Side-chain swaps in a minibinder against the BRCT domain of rice poly [ADP-ribose] polymerase 1

The starting design is a 67-residue minibinder with three helices, the first two of which lie against the BRCT domain of poly [ADP-ribose] polymerase 1 from Oryza sativa subsp. japonica. All structures and binding effects described here are model predictions, and experiments might show otherwise.

Target sequence: SFLSEGLDKLRVSIVGQSKDVVDGWKQKLKDAGANFNATVTKDSSCLVLCSELESENAEVKKARRLKIPILREGYLGECIRKNRVLPFDLYKV

Starting design: MNELREDYTEEEVEEIGDAVADFIEELGNEEGEDKVNDIVLDFKYGEIKSSSEAVKKLEELIKKVLQ

The two are predicted to dock like this:
């Protein structure tokens, strides 16, 4: 497989969830060896968009400018469960 | 005179946060990077009420890391 084992190179930001939920995901990602970033950068793997109401969010616009994949909710849970970076195309919004 | 900005856009706070995180990463301080994320997230969700306060906290973090 071209996908690496583990999640150490996965760099993720999240939009469309409450702070408490985002804090929970931050801890889950850290425990799984992945990387949470509060903002999207050129080094980001993806942005997870958890609510269509946030589709005009500044981070979503930044992700589009930087060509960072924008993914549906559910991506992170599956990556953690399978302990690998899943193909983005399956989750693209 | 005082050239400190009274406010920054959300994008400006995020860009400053990214720059601070990059700097701290080069120093190998993983805990410091996590704290950058906390400050930016606190600003985005209103726990830090002003953008200038968020930027000030990012600057204070740099000072702490350099001690």
């Amino acid at each position: 497989s071209f996908l690496s084992e583990g999640l150490d190179k996965l760099r993720v930001s999240i939009v469309g969830q409450s702070k408490d939920v985002v804090d929970g995901w931050k801890q889950k990602l850290k425990d799984a060896g992945a990387n949470f970033n509060a903002t999207v950068t050129k080094d980001s793997s993806c942005l997870v968009l958890c609510s269509e109401l946030e589709s005009e969010n500044a981070e979503v616009k930044k992700a589009r400018r930087l060509k960072i994949p924008i993914l549906r909710e559910g991506y992170l849970g599956e990556c953690i469960r399978k302990n690998r970076v899943l193909p983005f195309d399956l989750y693209k919004v | 005179m005082n050239e400190l900005r009274e406010d920054y856009t959300e994008e400006e706070v995020e860009e400053i946060g990214d720059a601070v995180a990059d700097f701290i990463e080069e120093l190998g301080n993983e805990e410091g990077e996590d704290k950058v994320n906390d400050i930016v997230l606190d600003f985005k969700y209103g726990e830090i009420k002003s953008s200038s306060e968020a930027v000030k906290k990012l600057e204070e973090l740099i000072k702490k890391v350099l001690q």

Acidic binder residues meet basic target residues across the interface. On helix 1, binder E11, D18 and E25 form salt bridges with target R65, K62 and R11, respectively. On helix 2, binder D34 and D38 pair with target K26, and binder D42 with target K19. Binder N37 and Y45 hydrogen bond to the target backbone, while binder V40 and L41 rest against target A38 and V22. Each mutant is made from and compared with the template, meaning the best design so far, which is initially the starting design.

(1) E11Q/D38E alters two salt bridges, those of binder E11 on helix 1 with target R65 and of binder D38 on helix 2 with target K26. Predicted binding is reduced. The mutant cannot be placed reliably on the target, so its contacts are unknown. Removing one charge or lengthening the other side chain could disturb the pairing, but the two effects cannot be separated.

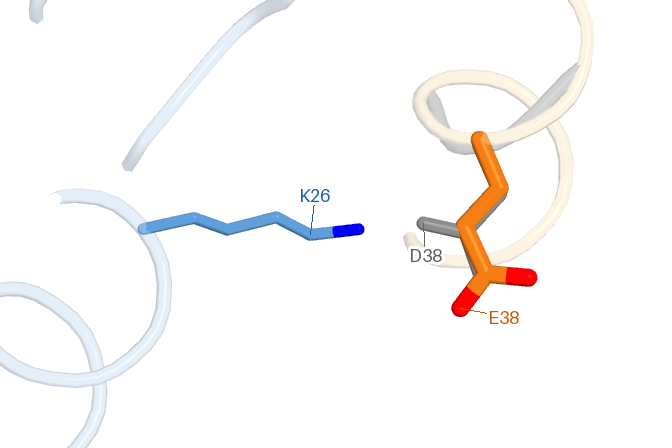
D38E is overlaid on the starting pose beside target K26, with the old side chain in gray, the new one in orange and the target residue in blue. Dashes in these pictures mark polar contacts in a single prediction; some don't hold up in repeat predictions, and the text doesn't count them.

(2) N37A/L41K changes the middle of helix 2. Binder N37 lies against target F36, N37 and A38 and hydrogen bonds to the backbone of F36 and A38, while binder L41 touches target V22. The pair reduces predicted binding, and no dependable pose emerges. Alanine cannot make the amide's hydrogen bonds, and lysine brings a charge to a nonpolar contact, so either swap could be responsible.

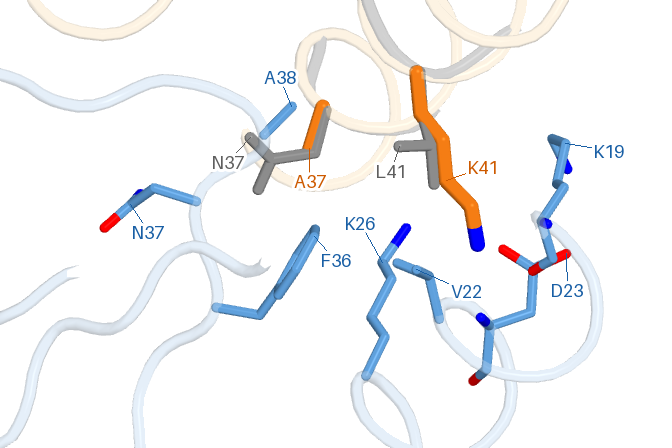
N37A/L41K is overlaid on the starting pose among target K19, V22, D23, K26, F36, N37 and A38.

(3) E14D/K44M shortens an acid on helix 1 and removes a charge from helix 2. Binder E14 touches target T39 and sits near the like charge of target E59, with which binder K44 forms a salt bridge. Predicted binding is greatly improved, and this mutant becomes the template. The binder shifts, with D14 now pairing with target R65 and M44 resting on target A38. Binder N2 gains hydrogen bonds to the backbone of target K19 and D20, while binder D18 loses its bonds to target T39 and K62. Relief of repulsion and new nonpolar packing may both help, although neither swap is tested alone.

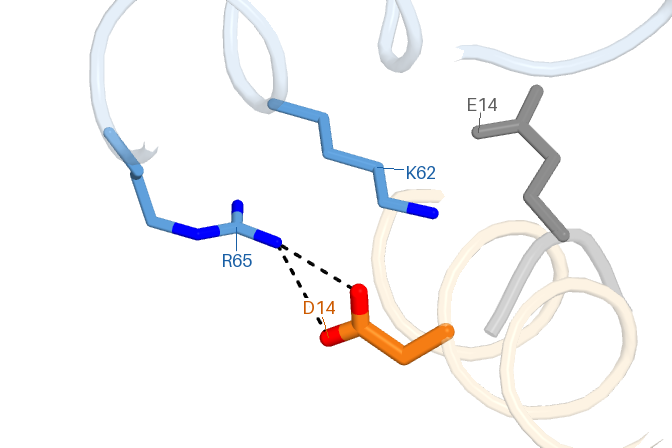
E14D is shown with target K62 and R65, the earlier binder being overlaid on the mutant's pose.

(4) D14Q puts a neutral amide in place of the binder aspartate that pairs with target R65. Predicted binding is sharply reduced, and the model finds no convincing placement. Glutamine is both longer and uncharged. Together with the earlier glutamate, which makes no bridge to R65, it suggests that this site suits a short acid.

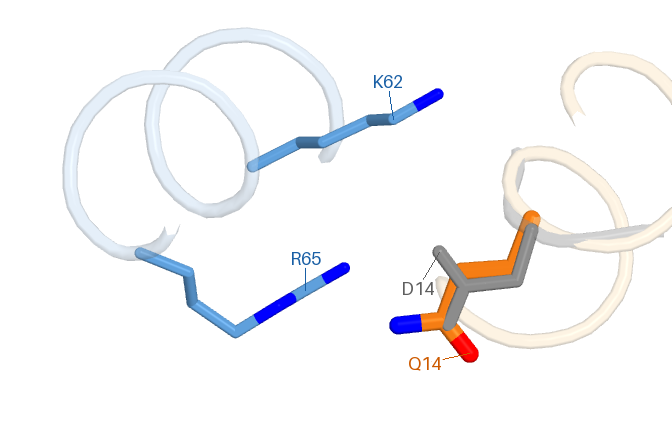
D14Q is overlaid on the template's pose near target K62 and R65.

(5) N2R/V13F enlarges two binder residues. N2, in the opening loop, hydrogen bonds to the backbone of target K19 and D20, and V13, on helix 1, nestles against target A58, E59 and K62. The result is a large reduction in predicted binding. The pose moves, neither new residue keeps a lasting contact, and binder E10 loses its salt bridge to target K61, although binder D18 regains its original bonds. The phenyl ring may be too bulky for the valine's site, but the lost loop contacts could matter as much.

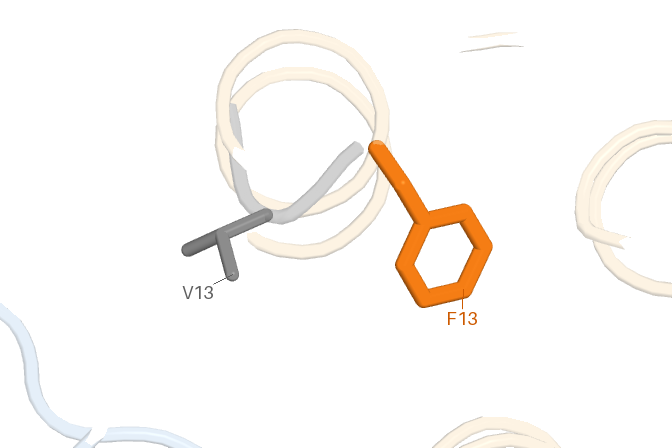
V13F is shown with the template overlaid on the mutant's pose and no target residue close enough to draw.

(6) L41N replaces the helix 2 leucine that, in the template, lies against target V22, F36 and A38. Predicted binding is reduced. The asparagine only grazes those residues and target D23, and a new contact between binder M44 and target E59 does not make up the difference. A smaller, polar side chain probably covers this nonpolar patch less well.

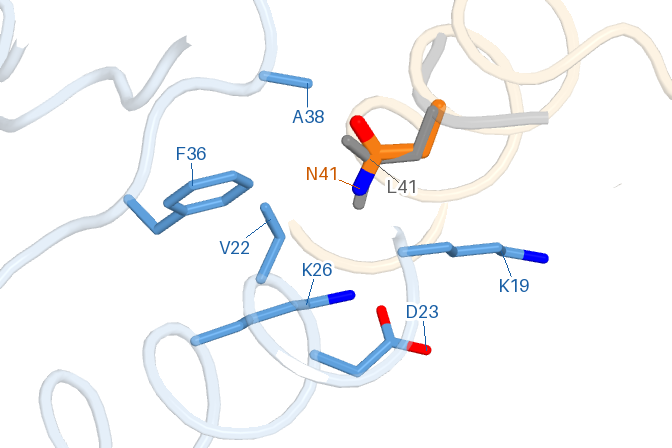
L41N is shown with target K19, V22, D23, K26, F36 and A38.

(7) G17Y/L41E adds a ring at binder G17, which only brushes target K62 from helix 1, and puts an acid on the patch covered by binder L41. Together the swaps greatly reduce predicted binding. Binder Y17 reaches target T39, while binder E41 leaves the nonpolar contacts for target K19 and K26, forming a salt bridge with K26 but approaching the like charge of target D23. Binder E10 also loses packing against target A58 and K61. The new bridge plausibly fails to repay the loss of leucine, though the tyrosine may carry its own cost.

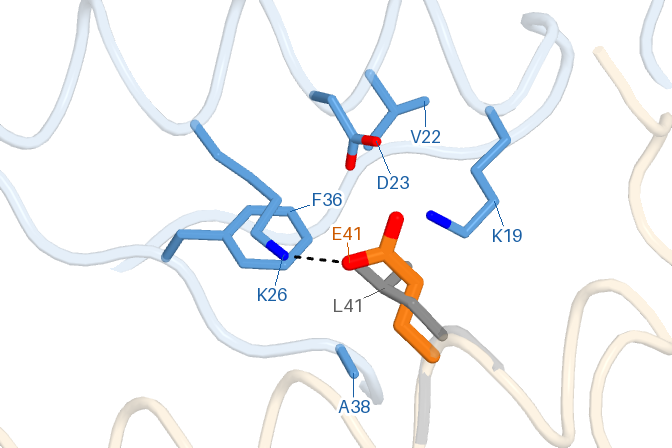
L41E is shown with target K19, V22, D23, K26, F36 and A38.

(8) G17I/E33R places a branched side chain at the same glycine, near target K62, and reverses the charge of binder E33 on helix 2, which pairs with target R11. Predicted binding is greatly reduced, with no trustworthy pose to inspect. Arginine would be expected to repel R11, and isoleucine may crowd a spot where helix 1 runs close to the target.

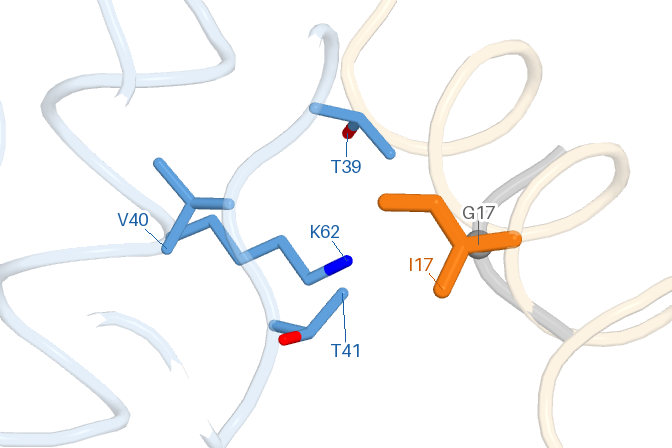
G17I is overlaid on the template's pose near target T39, V40, T41 and K62.

(9) Y8F/E33R combines that charge reversal opposite target R11 with removal of the hydroxyl from binder Y8, a loop residue that touches and hydrogen bonds to target E59. Again the reduction in predicted binding is large, and the placement is uncertain. The shared E33R swap is a natural suspect, but it never appears alone, and phenylalanine also gives up the hydroxyl's capacity to hydrogen bond.

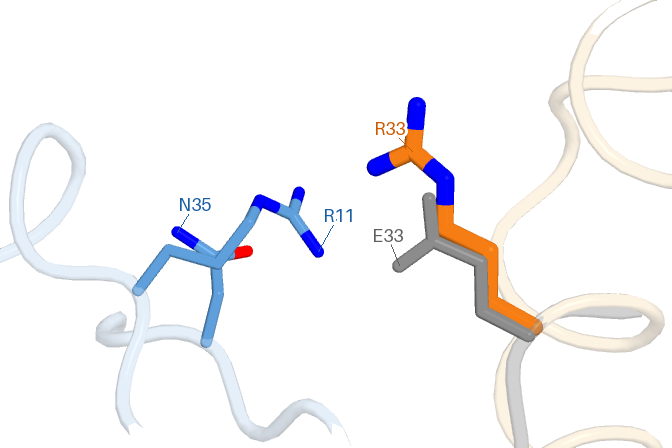
E33R is overlaid on the template's pose beside target R11 and N35.

(10) E10L/Y45K changes both contact helices. Binder E10 lies against target A58 and K61 and forms salt bridges with K61 and R65. Binder Y45 rests on target S18 and K19 and hydrogen bonds to the backbone of target Q17. Predicted binding is strongly reduced, and the mutant has no reliable arrangement on the target. Leucine cannot keep the salt bridges, and lysine replaces a ring with a positive charge near K19, so both swaps may contribute.

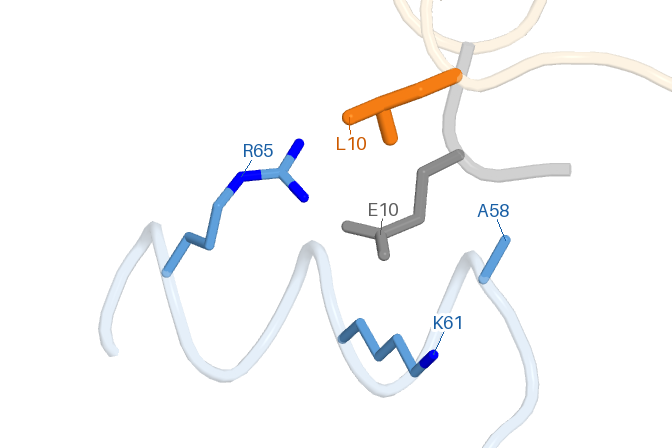
E10L is overlaid on the template's pose with target A58, K61 and R65.

(11) E12M/E47K replaces two binder glutamates, one on helix 1 and one in the loop after helix 2, neither of which consistently touches the target in the template. Predicted binding is essentially unchanged, and the template is kept. The new residues make no lasting contact either. Contacts of binder L4 with target E54 and of binder D42 with target K19 disappear, which suggests that neither is essential.

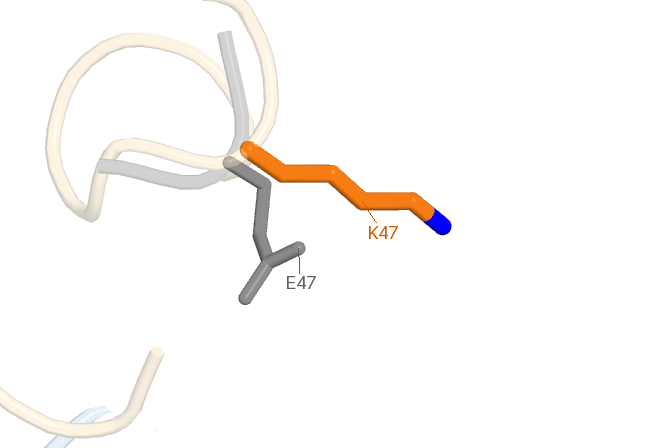
E47K is shown with no target residue near enough to draw.

(12) A19L enlarges a binder alanine on helix 1 that has no persistent contact with the target. The swap improves predicted binding and is carried forward in the new template. The leucine itself still makes no stable contact, but binder Y8 gains a hydrogen bond to target T39, binder D14 a salt bridge with target K62, and binder V20 packing against target T41. The effect therefore appears indirect, perhaps arising from internal packing that adjusts how helix 1 sits.

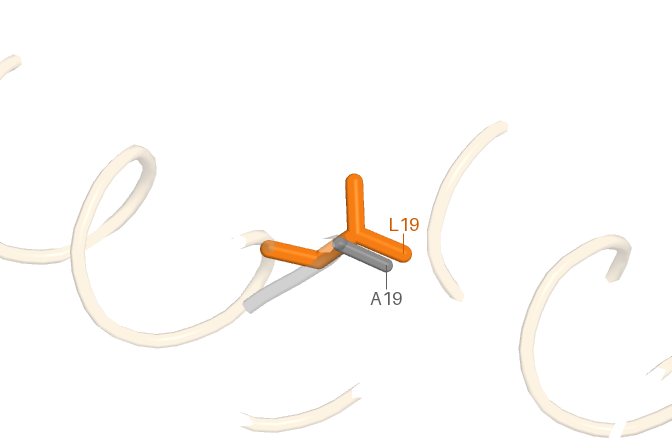
A19L is shown with no target residue within drawing range.

(13) I16A trims a binder isoleucine on helix 1 that makes only glancing contact with target T39. Predicted binding is greatly reduced, and no pose can be assigned with confidence. So slight a contact does not explain the loss. The isoleucine may instead support the binder's own fold.

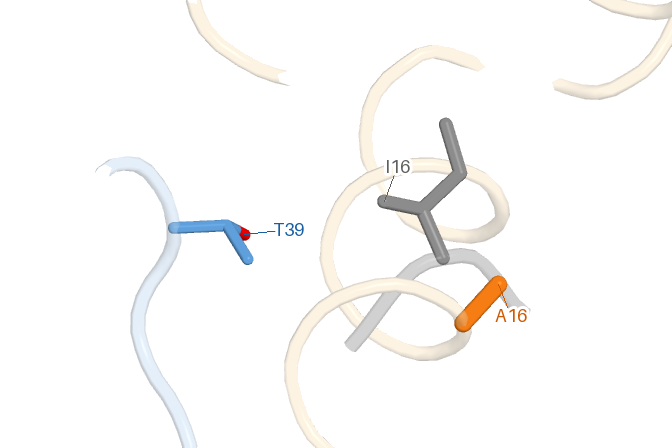
I16A is overlaid on the template's pose beside target T39.

(14) I16A/I62V repeats that truncation near target T39 and also shortens binder I62 on helix 3, which has no regular target partner. Predicted binding is once more heavily reduced. Binder A16 still grazes T39 and binder V62 stays out of the interface, but binder Y8 loses its hydrogen bond to T39, and binder V20 and A21 lose packing against target T39 and T41, respectively. This fits a role for I16 in positioning its neighbours, although I62V may contribute.

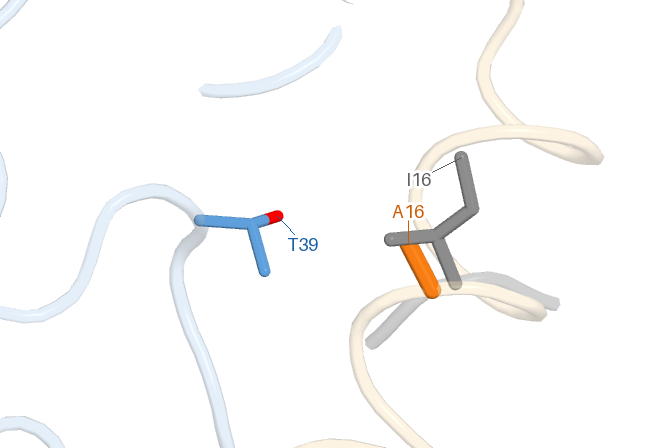
I16A is shown with target T39.

(15) V20A shrinks the helix 1 valine that sits against target T39 and T41. A large reduction in predicted binding follows. The alanine keeps no firm contact, and binder Y8 loses its hydrogen bonds to target T39 and E59, touching target A58 instead. The valine probably both covers the threonines and helps hold the binder where Y8 can reach its partners.

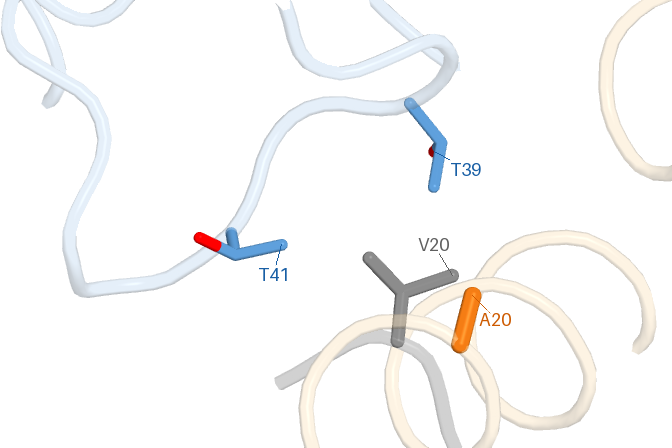
V20A is shown with target T39 and T41.

(16) E26K reverses the charge of a binder residue late in helix 1 that has no sustained target contact. This leaves predicted binding about the same, and the swap is not retained. The lysine also finds no partner, consistent with a position outside the interface.

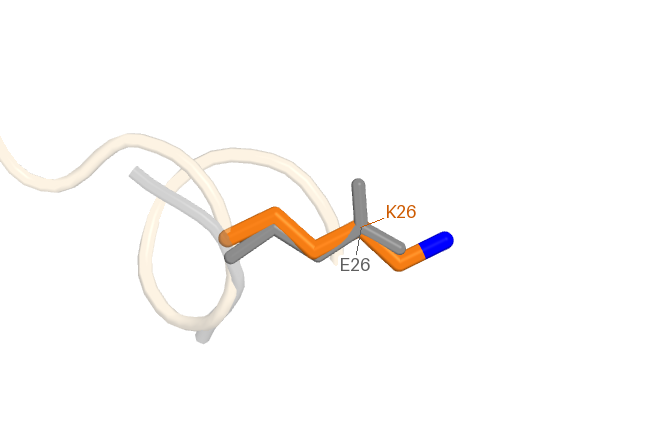
E26K is shown with no target residue close enough to include.

The best design overall is mutant 12, which carries E14D/A19L/K44M. Its predicted binding is greatly improved over the starting design, and its interface is modelled with confidence.

Final design: MNELREDYTEEEVDEIGDLVADFIEELGNEEGEDKVNDIVLDFMYGEIKSSSEAVKKLEELIKKVLQ

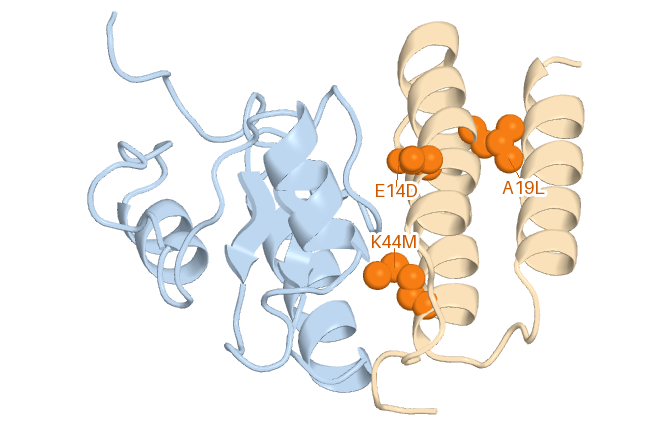
The whole final complex is shown with the target in pale blue, the binder in pale orange and the side chains changed by E14D/A19L/K44M as orange spheres.

For this target, the predictions favor acidic side chains facing its basic residues, arranged around closely fitted nonpolar contacts. Single swaps give the clearest support for a short acid at binder position 14, opposite target K62 and R65, for valine at position 20 over target T39 and T41, and for leucine at position 41 on target V22, F36 and A38. They also favor substantial nonpolar side chains at binder positions 16 and 19, although these touch the target little or not at all.

Paired swaps suggest, less firmly, keeping binder E10 opposite target K61 and R65, binder E33 opposite target R11, and the nonpolar contacts of binder V13 and M44. The same holds for the hydrogen bonds of binder N2, N37 and Y45 to the target backbone, and of binder Y8 to target T39 and E59. The predictions disfavor glutamine at binder position 14, polar or charged residues at 41, truncation at 16 or 20, and possibly added bulk at 13 or 17. Binder positions 12, 26 and 47 accept the swaps tried with little change in predicted binding.